Biochemist: The target is a head-tail adaptor protein, or possibly one domain of it: MFKVNIGDLNKRIVIQKYITTQNENGFDIEEWIDYKAIRASMNNLWGKEFYAAKAVQAENTVEFIVRYSKDLKNINTKEYRIKTIKDKNATKEKDKYRYFDITFIDNIQYKNRWLKIKAIEVI

The starting design is a 70-residue minibinder: SDAAEEARHRRLFATYKRPIEKMSAEQKKAWARFIRENAPELYQYLKANPEAKKLLGLEVFEAEEEAEEQ

Computed backbone of the complex, before any changes:
């Protein structure tokens, strides 16, 4: 039985959407925009028995659990990613945020209550 | 779109290529199994990419996994 401890939803994340817009000259611009800011639990996917975790930082491969809402109905692995704060005081974007490509989305038992989002960090 | 997804998978492989190059054979098996279970679309990309398939030893990996499931 899947169970979520509400106190574990202690990390603020932003789901971003990949979109195409046009600049003032009519050329397509592809960008990530902030789609929804939500609370999540964030856990490493590596178990202690996974030997490869020592060769790759465990925090790079993660599972987010979020409360389902209607605006998350159509998120997918192709057009969405997750941004988290790494160091809010950094001046460069690469030092301020972590970005994760979504690799798997599970609507737990299809009950529209919880989403499990597996993701891999892009550095 | 399919092109955007392939580009993201290519970028993910590029990100992890150097760490994978440093892995032992056992670490590569563990990583491949993990990706197969947790990122199946990426796994299919890696199988279809000749460089990734060779680097991870996926042909041997799958043969060994199939034998262990017997």
């Amino acid at each position: 039985m899947f169970k979520v401890n509400i106190g574990d939803l202690n990390k603020r994340i932003v789901i971003q959407k990949y979109i195409t817009t046009q600049n003032e000259n009519g050329f397509d611009i592809e960008e990530w925009i902030d789609y929804k800011a939500i609370r999540a639990s964030m856990n490493n996917l590596w178990g202690k028995e996974f030997y490869a975790a020592k060769a790759v930082q465990a925090e790079n491969t993660v599972e987010f659990i979020v409360r389902y809402s209607k605006d998350l109905k159509n998120i997918n692995t192709k057009e969405y990613r997750i941004k988290t704060i790494k160091d809010k005081n950094a001046t460069k974007e690469k030092d301020k945020y972590r970005y994760f490509d979504i690799t798997f989305i599970d609507n737990i038992q299809y009950k529209n209550r919880w989403l499990k989002i597996k993701a891999i960090e892009v550095i | 779109s399919d092109a955007a997804e392939e580009a993201r998978h290519r970028r993910l492989f590029a990100t992890y290529k150097r760490p994978i190059e440093k892995m032992s054979a056992e670490q590569k098996k563990a990583w491949a199994r993990f990706i197969r279970e947790n990122a199946p679309e990426l796994y299919q990309y890696l199988k279809a990419n000749p460089e990734a398939k060779k680097l991870l030893g996926l042909e041997v990996f799958e043969a060994e996994e199939e034998a262990e499931e017997q």

Where does it sit?

Structural biologist: Across a surface made mostly of strands and loops. The binder's first helix runs from the target's K78 and W32 to its C-terminal stretch, I120 to I123. The second helix covers target L45, W46 and T61, and the turn into the third rests on target T103 and F104. Structures and outcomes here are all computed predictions, with no assay behind them.

Biochemist: What does E5Y do in the first helix?

Structural biologist: It scores above the start and becomes the current lead. The glutamate forms a salt bridge with target K78. Tyrosine gives that up, but lies against both T77 and K78 and hydrogen bonds to T77. The binder's R8 and E41 lose their own hydrogen bonds to T77, so the ring's fit along this loop seems to outweigh several lost polar interactions.

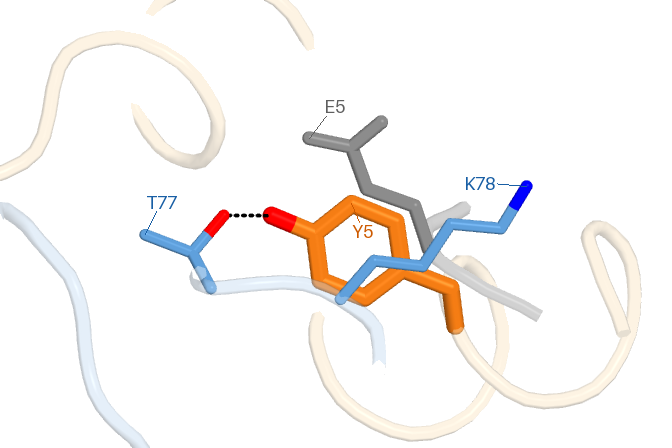
E5Y beside target T77 and K78, with the old side chain gray, the new one orange and target residues blue. In every panel, a dashed line is a polar contact in that particular model; the description keeps to bonds found in a majority of the models.

Biochemist: And Q27E, in the second helix?

Structural biologist: That mutation is computed to be favorable, and it carries forward. Glutamine has no consistent partner, while glutamate just grazes target K54, and binder E41 regains its hydrogen bond to target T77. Attraction to the positive lysine is a plausible reason, though no salt bridge appears.

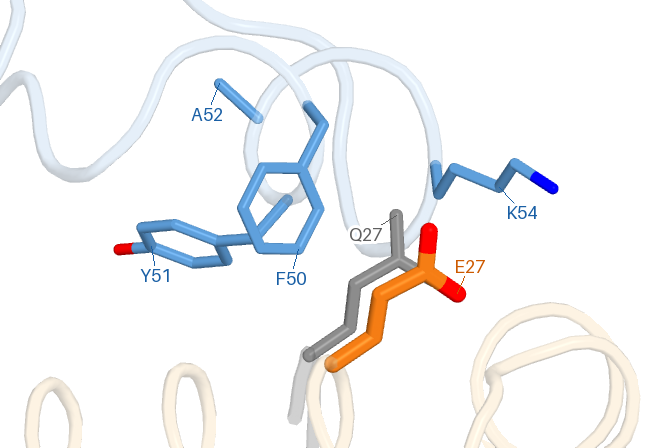
Q27E with target F50, Y51, A52 and K54.

Biochemist: What about A30I, F34M and A39S together?

Structural biologist: They score below the current lead and are dropped. In the second helix, I30 reaches target W46 and F50, which alanine does not, but M34 loses the phenylalanine's contact with target L45. In the following loop, S39 adds a hydrogen bond to target T103. Losing the aromatic ring may cost more than these additions return, but their effects cannot be separated.

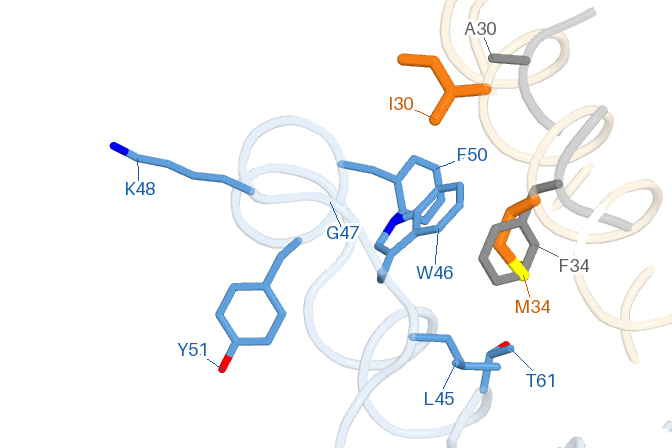
F34M and A30I with target L45, W46, F50 and T61.

Biochemist: How does P19F fare?

Structural biologist: It scores above the current lead and replaces it. Both side chains rest on target A55. Nearby, binder Y16 picks up target I123, while binder L12 leaves target I120. Those contacts explain little. Proline lacks the backbone NH that helical hydrogen bonding uses, so removing it may help the first helix.

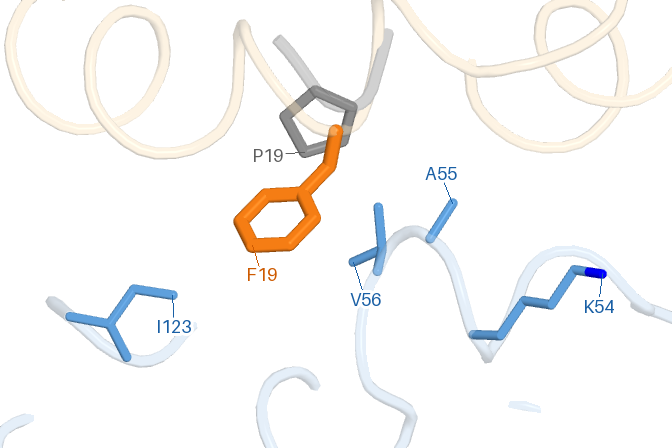
P19F with target K54, A55, V56 and I123.

Biochemist: Suppose Y5R, R8K and A39M come in one step.

Structural biologist: The combination is computed to be strongly unfavorable. In the current lead, Y5 lies on target T77 and K78, and A39 on target T103. Binder R8 leans on target W32, hydrogen bonds to the K78 backbone and forms a salt bridge with D101. The variant cannot be placed reliably on the target, so there are no new contacts to compare, and no single mutation takes the blame.

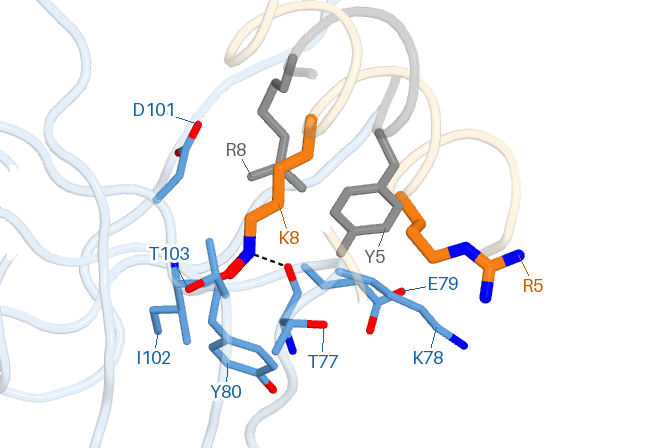
R8K and Y5R with target T77, K78, Y80 and D101.

Biochemist: What happens with D2E, K22R and A30E?

Structural biologist: They score about level with the current lead, which stays. E2 preserves the aspartate's salt bridge to target K78, position 22 has no lasting contact either way, and E30 lies against target F50 as the alanine now does. Keeping the same partners fits the unchanged outcome.

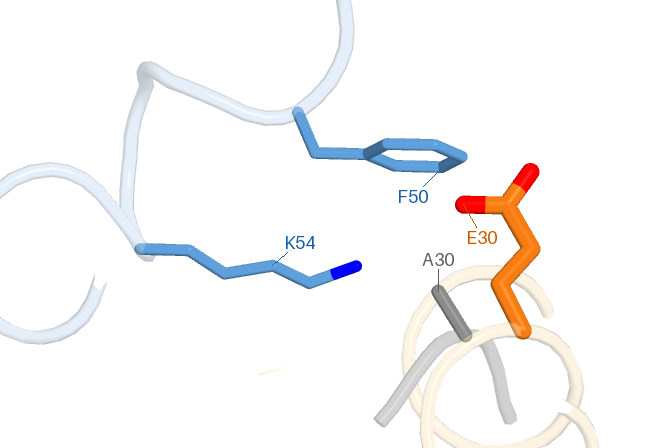
A30E with target F50 and K54.

Biochemist: And D2E combined with L12F and F19I, all in the first helix?

Structural biologist: That set scores far below the current lead. E2 again pairs with target K78. Position 12 shifts from target D101 to I120, and I19 only brushes target A55 and V56, where phenylalanine sits against A55. Binder Y5 and R11 also lose packing on target T77 and V122, respectively. Since D2E is tolerated in the previous combination, I suspect the bulky ring at 12 or the β-branched residue at 19, though neither is isolated.

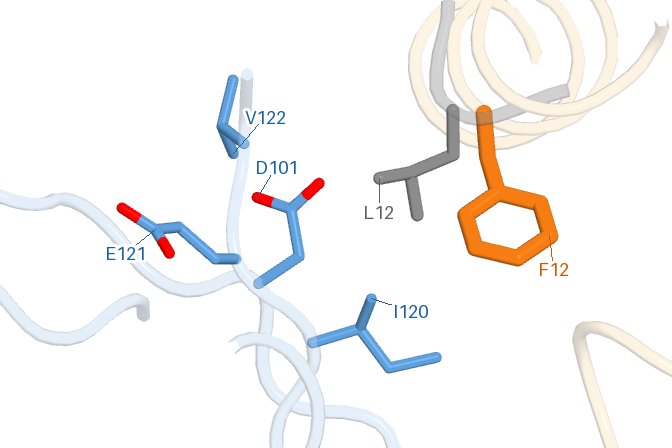
L12F with target D101, I120, E121 and V122.

Biochemist: What does A39I do alone?

Structural biologist: It is computed to be highly unfavorable. Alanine, in the loop after the second helix, sits directly against target T103, and with isoleucine the prediction gives no trustworthy arrangement. There is probably little room here. The serine and methionine variants are consistent with that, although both carry other mutations.

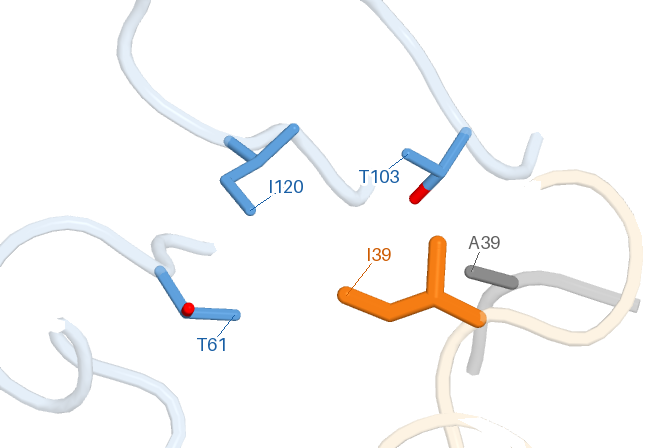
A39I with target T61, T103 and I120.

Biochemist: How about T15Q, F19M and M23L?

Structural biologist: Together they score above the current lead, and all three are kept. In the first helix, threonine simply touches target I123. The longer glutamine keeps that contact and hydrogen bonds to the backbone of target E121 and I123, while binder Y16 gives up its bond to E121. M19 leaves target A55 and skims Q57, and L23, in the loop, loses the methionine's contact with target V56. Binder L12 returns to target I120. The glutamine's bonds are the most visible gain, but the credit belongs to the set.

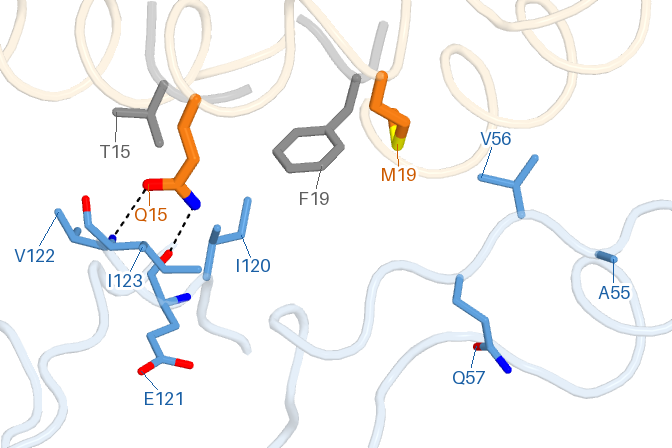
T15Q and F19M with target A55, Q57, E121 and I123.

Biochemist: What comes of Y5L, R8K and L23M?

Structural biologist: This variant falls far below the current lead. L5 still touches target K78 but loses T77, having no hydroxyl to offer. K8 bonds to the backbone of target T77 and I102 and touches D101, but lacks arginine's salt bridge and its contact with W32. Position 23 stays off the target. Binder S1 and A4 also let go of target E30 and Y18, suggesting that the mutations together unseat the start of the first helix.

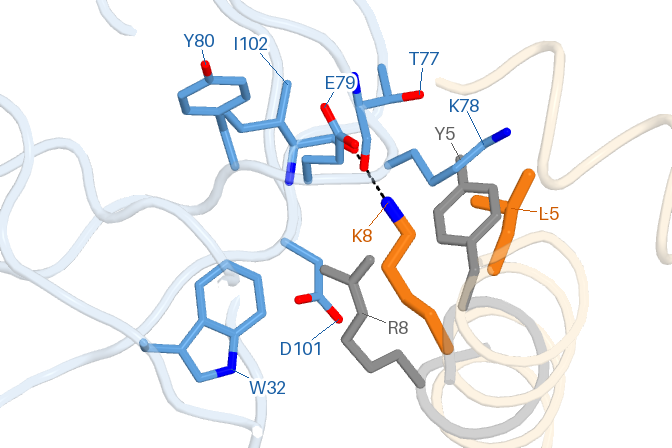
R8K and Y5L with target W32, T77, K78, D101 and I102.

Biochemist: And R8E by itself?

Structural biologist: It is computed to be strongly unfavorable. No dependable complex emerges, so the explanation rests on what arginine does. Glutamate cannot donate the hydrogen bond to the target's K78 backbone, and it would bring negative charge toward target D101, probably turning attraction into repulsion.

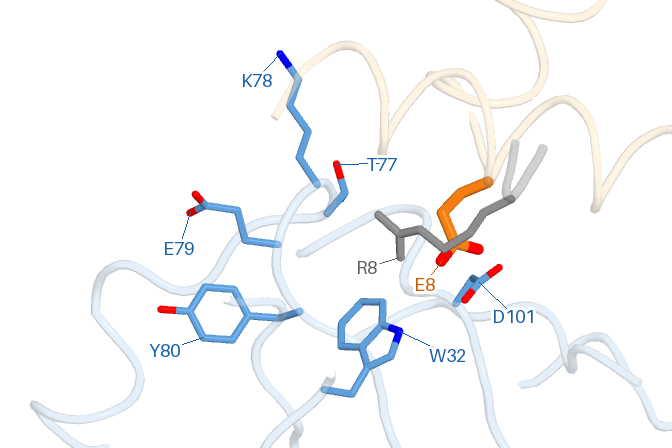
R8E with target W32, K78, Y80 and D101.

Biochemist: Where does Q15V land?

Structural biologist: Far below the current lead. Valine is short, with no side-chain amide, and it loses both the backbone hydrogen bonds to target E121 and I123 and the packing on I123. Further along the helix, binder R8 slips off target W32. This supports the idea that glutamine's reach and polar tip matter here.

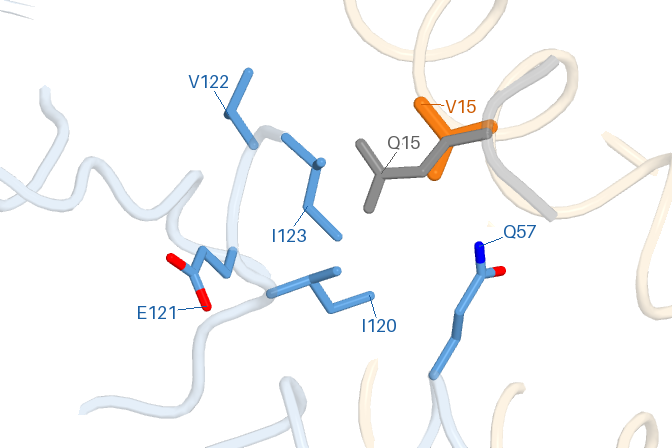
Q15V with target E121, V122 and I123.

Biochemist: What is the effect of D2N?

Structural biologist: The computed effect is very unfavorable. Asparagine has nearly the shape of aspartate but no charge, so the salt bridge to target K78 becomes an ordinary hydrogen bond. Binder R8 also loses its salt bridge to target D101. Since glutamate preserves the pairing with K78, charge seems more important than length at position 2.

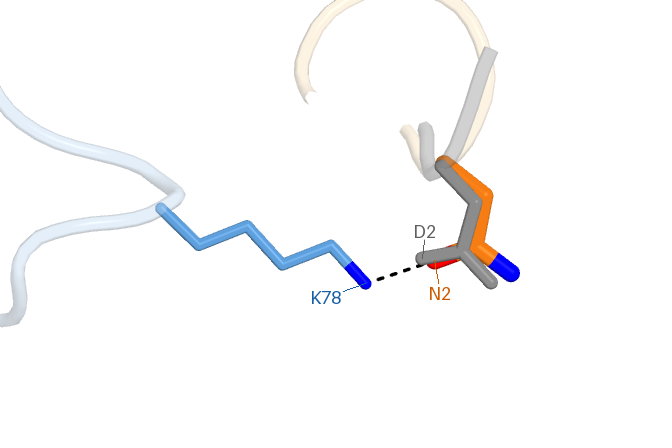
D2N with target K78.

Biochemist: How does E27Y compare?

Structural biologist: It scores far below the current lead. By now the glutamate rests against target K54, whereas tyrosine makes only a glancing contact with target Y51. Both neutral residues, glutamine and tyrosine, do worse than glutamate, which points to a benefit from negative charge near that lysine.

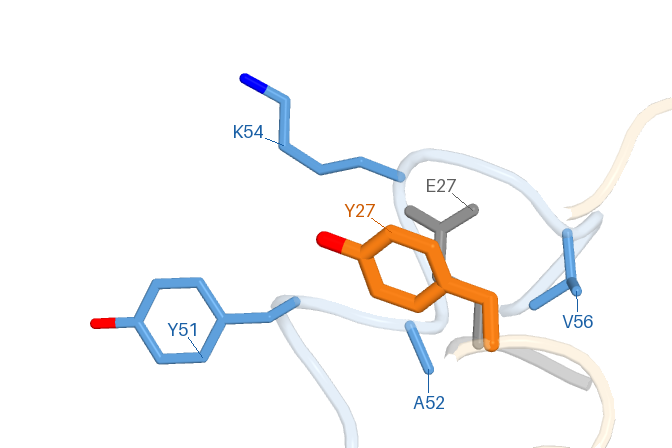
E27Y with target Y51, A52, K54 and V56.

Biochemist: And E41D, in the third helix?

Structural biologist: It is computed to be roughly neutral and is not carried forward. Either acid only just reaches target T77, so shortening the side chain probably has little to disturb.

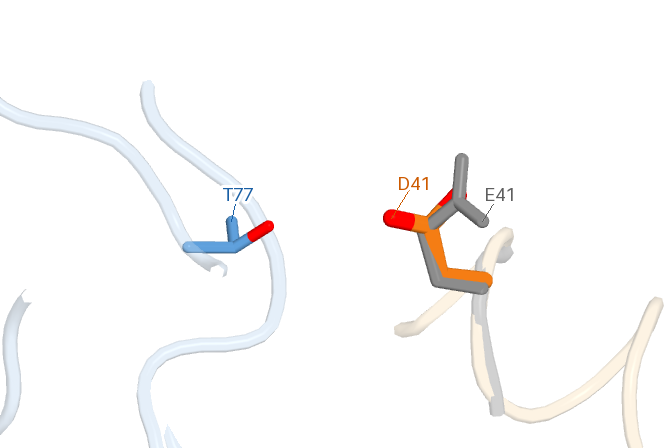
E41D with target T77.

Biochemist: What about R8S, L23F and E27K?

Structural biologist: They score far below the current lead. The binder's placement becomes too uncertain to read contacts. Serine is presumably too short to replace arginine between target W32 and D101, and K27 would put a positive charge beside target K54. Either could hurt, and so could the ring at 23, where leucine makes no regular contact.

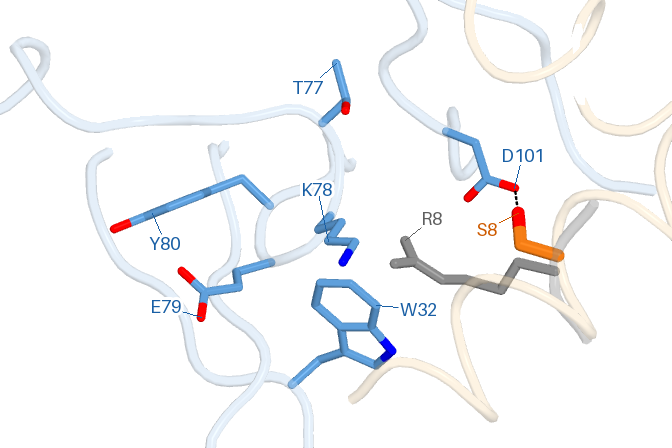
R8S with target W32, K78, Y80 and D101.

Biochemist: Which design is best overall?

Structural biologist: The one carrying E5Y, T15Q, P19M, M23L and Q27E. It scores far above the start, with a confidently predicted interface: SDAAYEARHRRLFAQYKRMIEKLSAEEKKAWARFIRENAPELYQYLKANPEAKKLLGLEVFEAEEEAEEQ

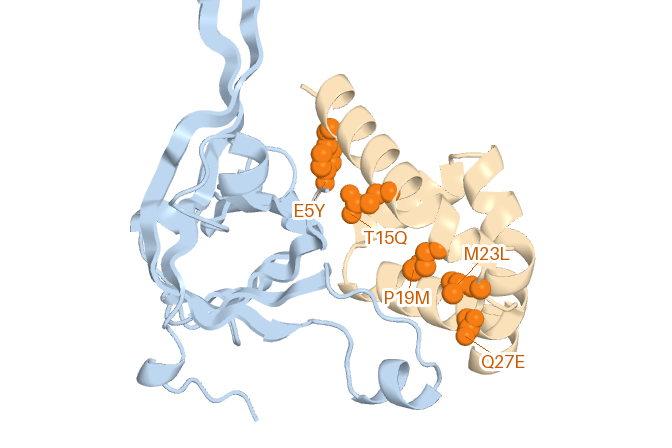
The whole final complex, with the target pale blue, the binder pale orange and side chains that differ from the start as orange spheres.

Biochemist: So what does this target want from a binder?

Structural biologist: Along the first helix, the predictions favor an acid at 2 for target K78, tyrosine at 5 for T77 and K78, arginine at 8 for W32 and D101, and glutamine at 15 for the target's C-terminal backbone. Binder L12 and Y16 cover target I120.

On the second helix, they favor glutamate at 27 near target K54. The best design also keeps aromatic W31 and F34 against target W46, N38 bonded to target T103 and K118, and P40 on target F104, though none of those is varied alone. Position 39 appears to need something as small as alanine, while 41 accepts either acid.

The predictions argue against reversing the charge at 8, removing it at 2 or 27, valine at 15, proline at 19 and bulk at 39.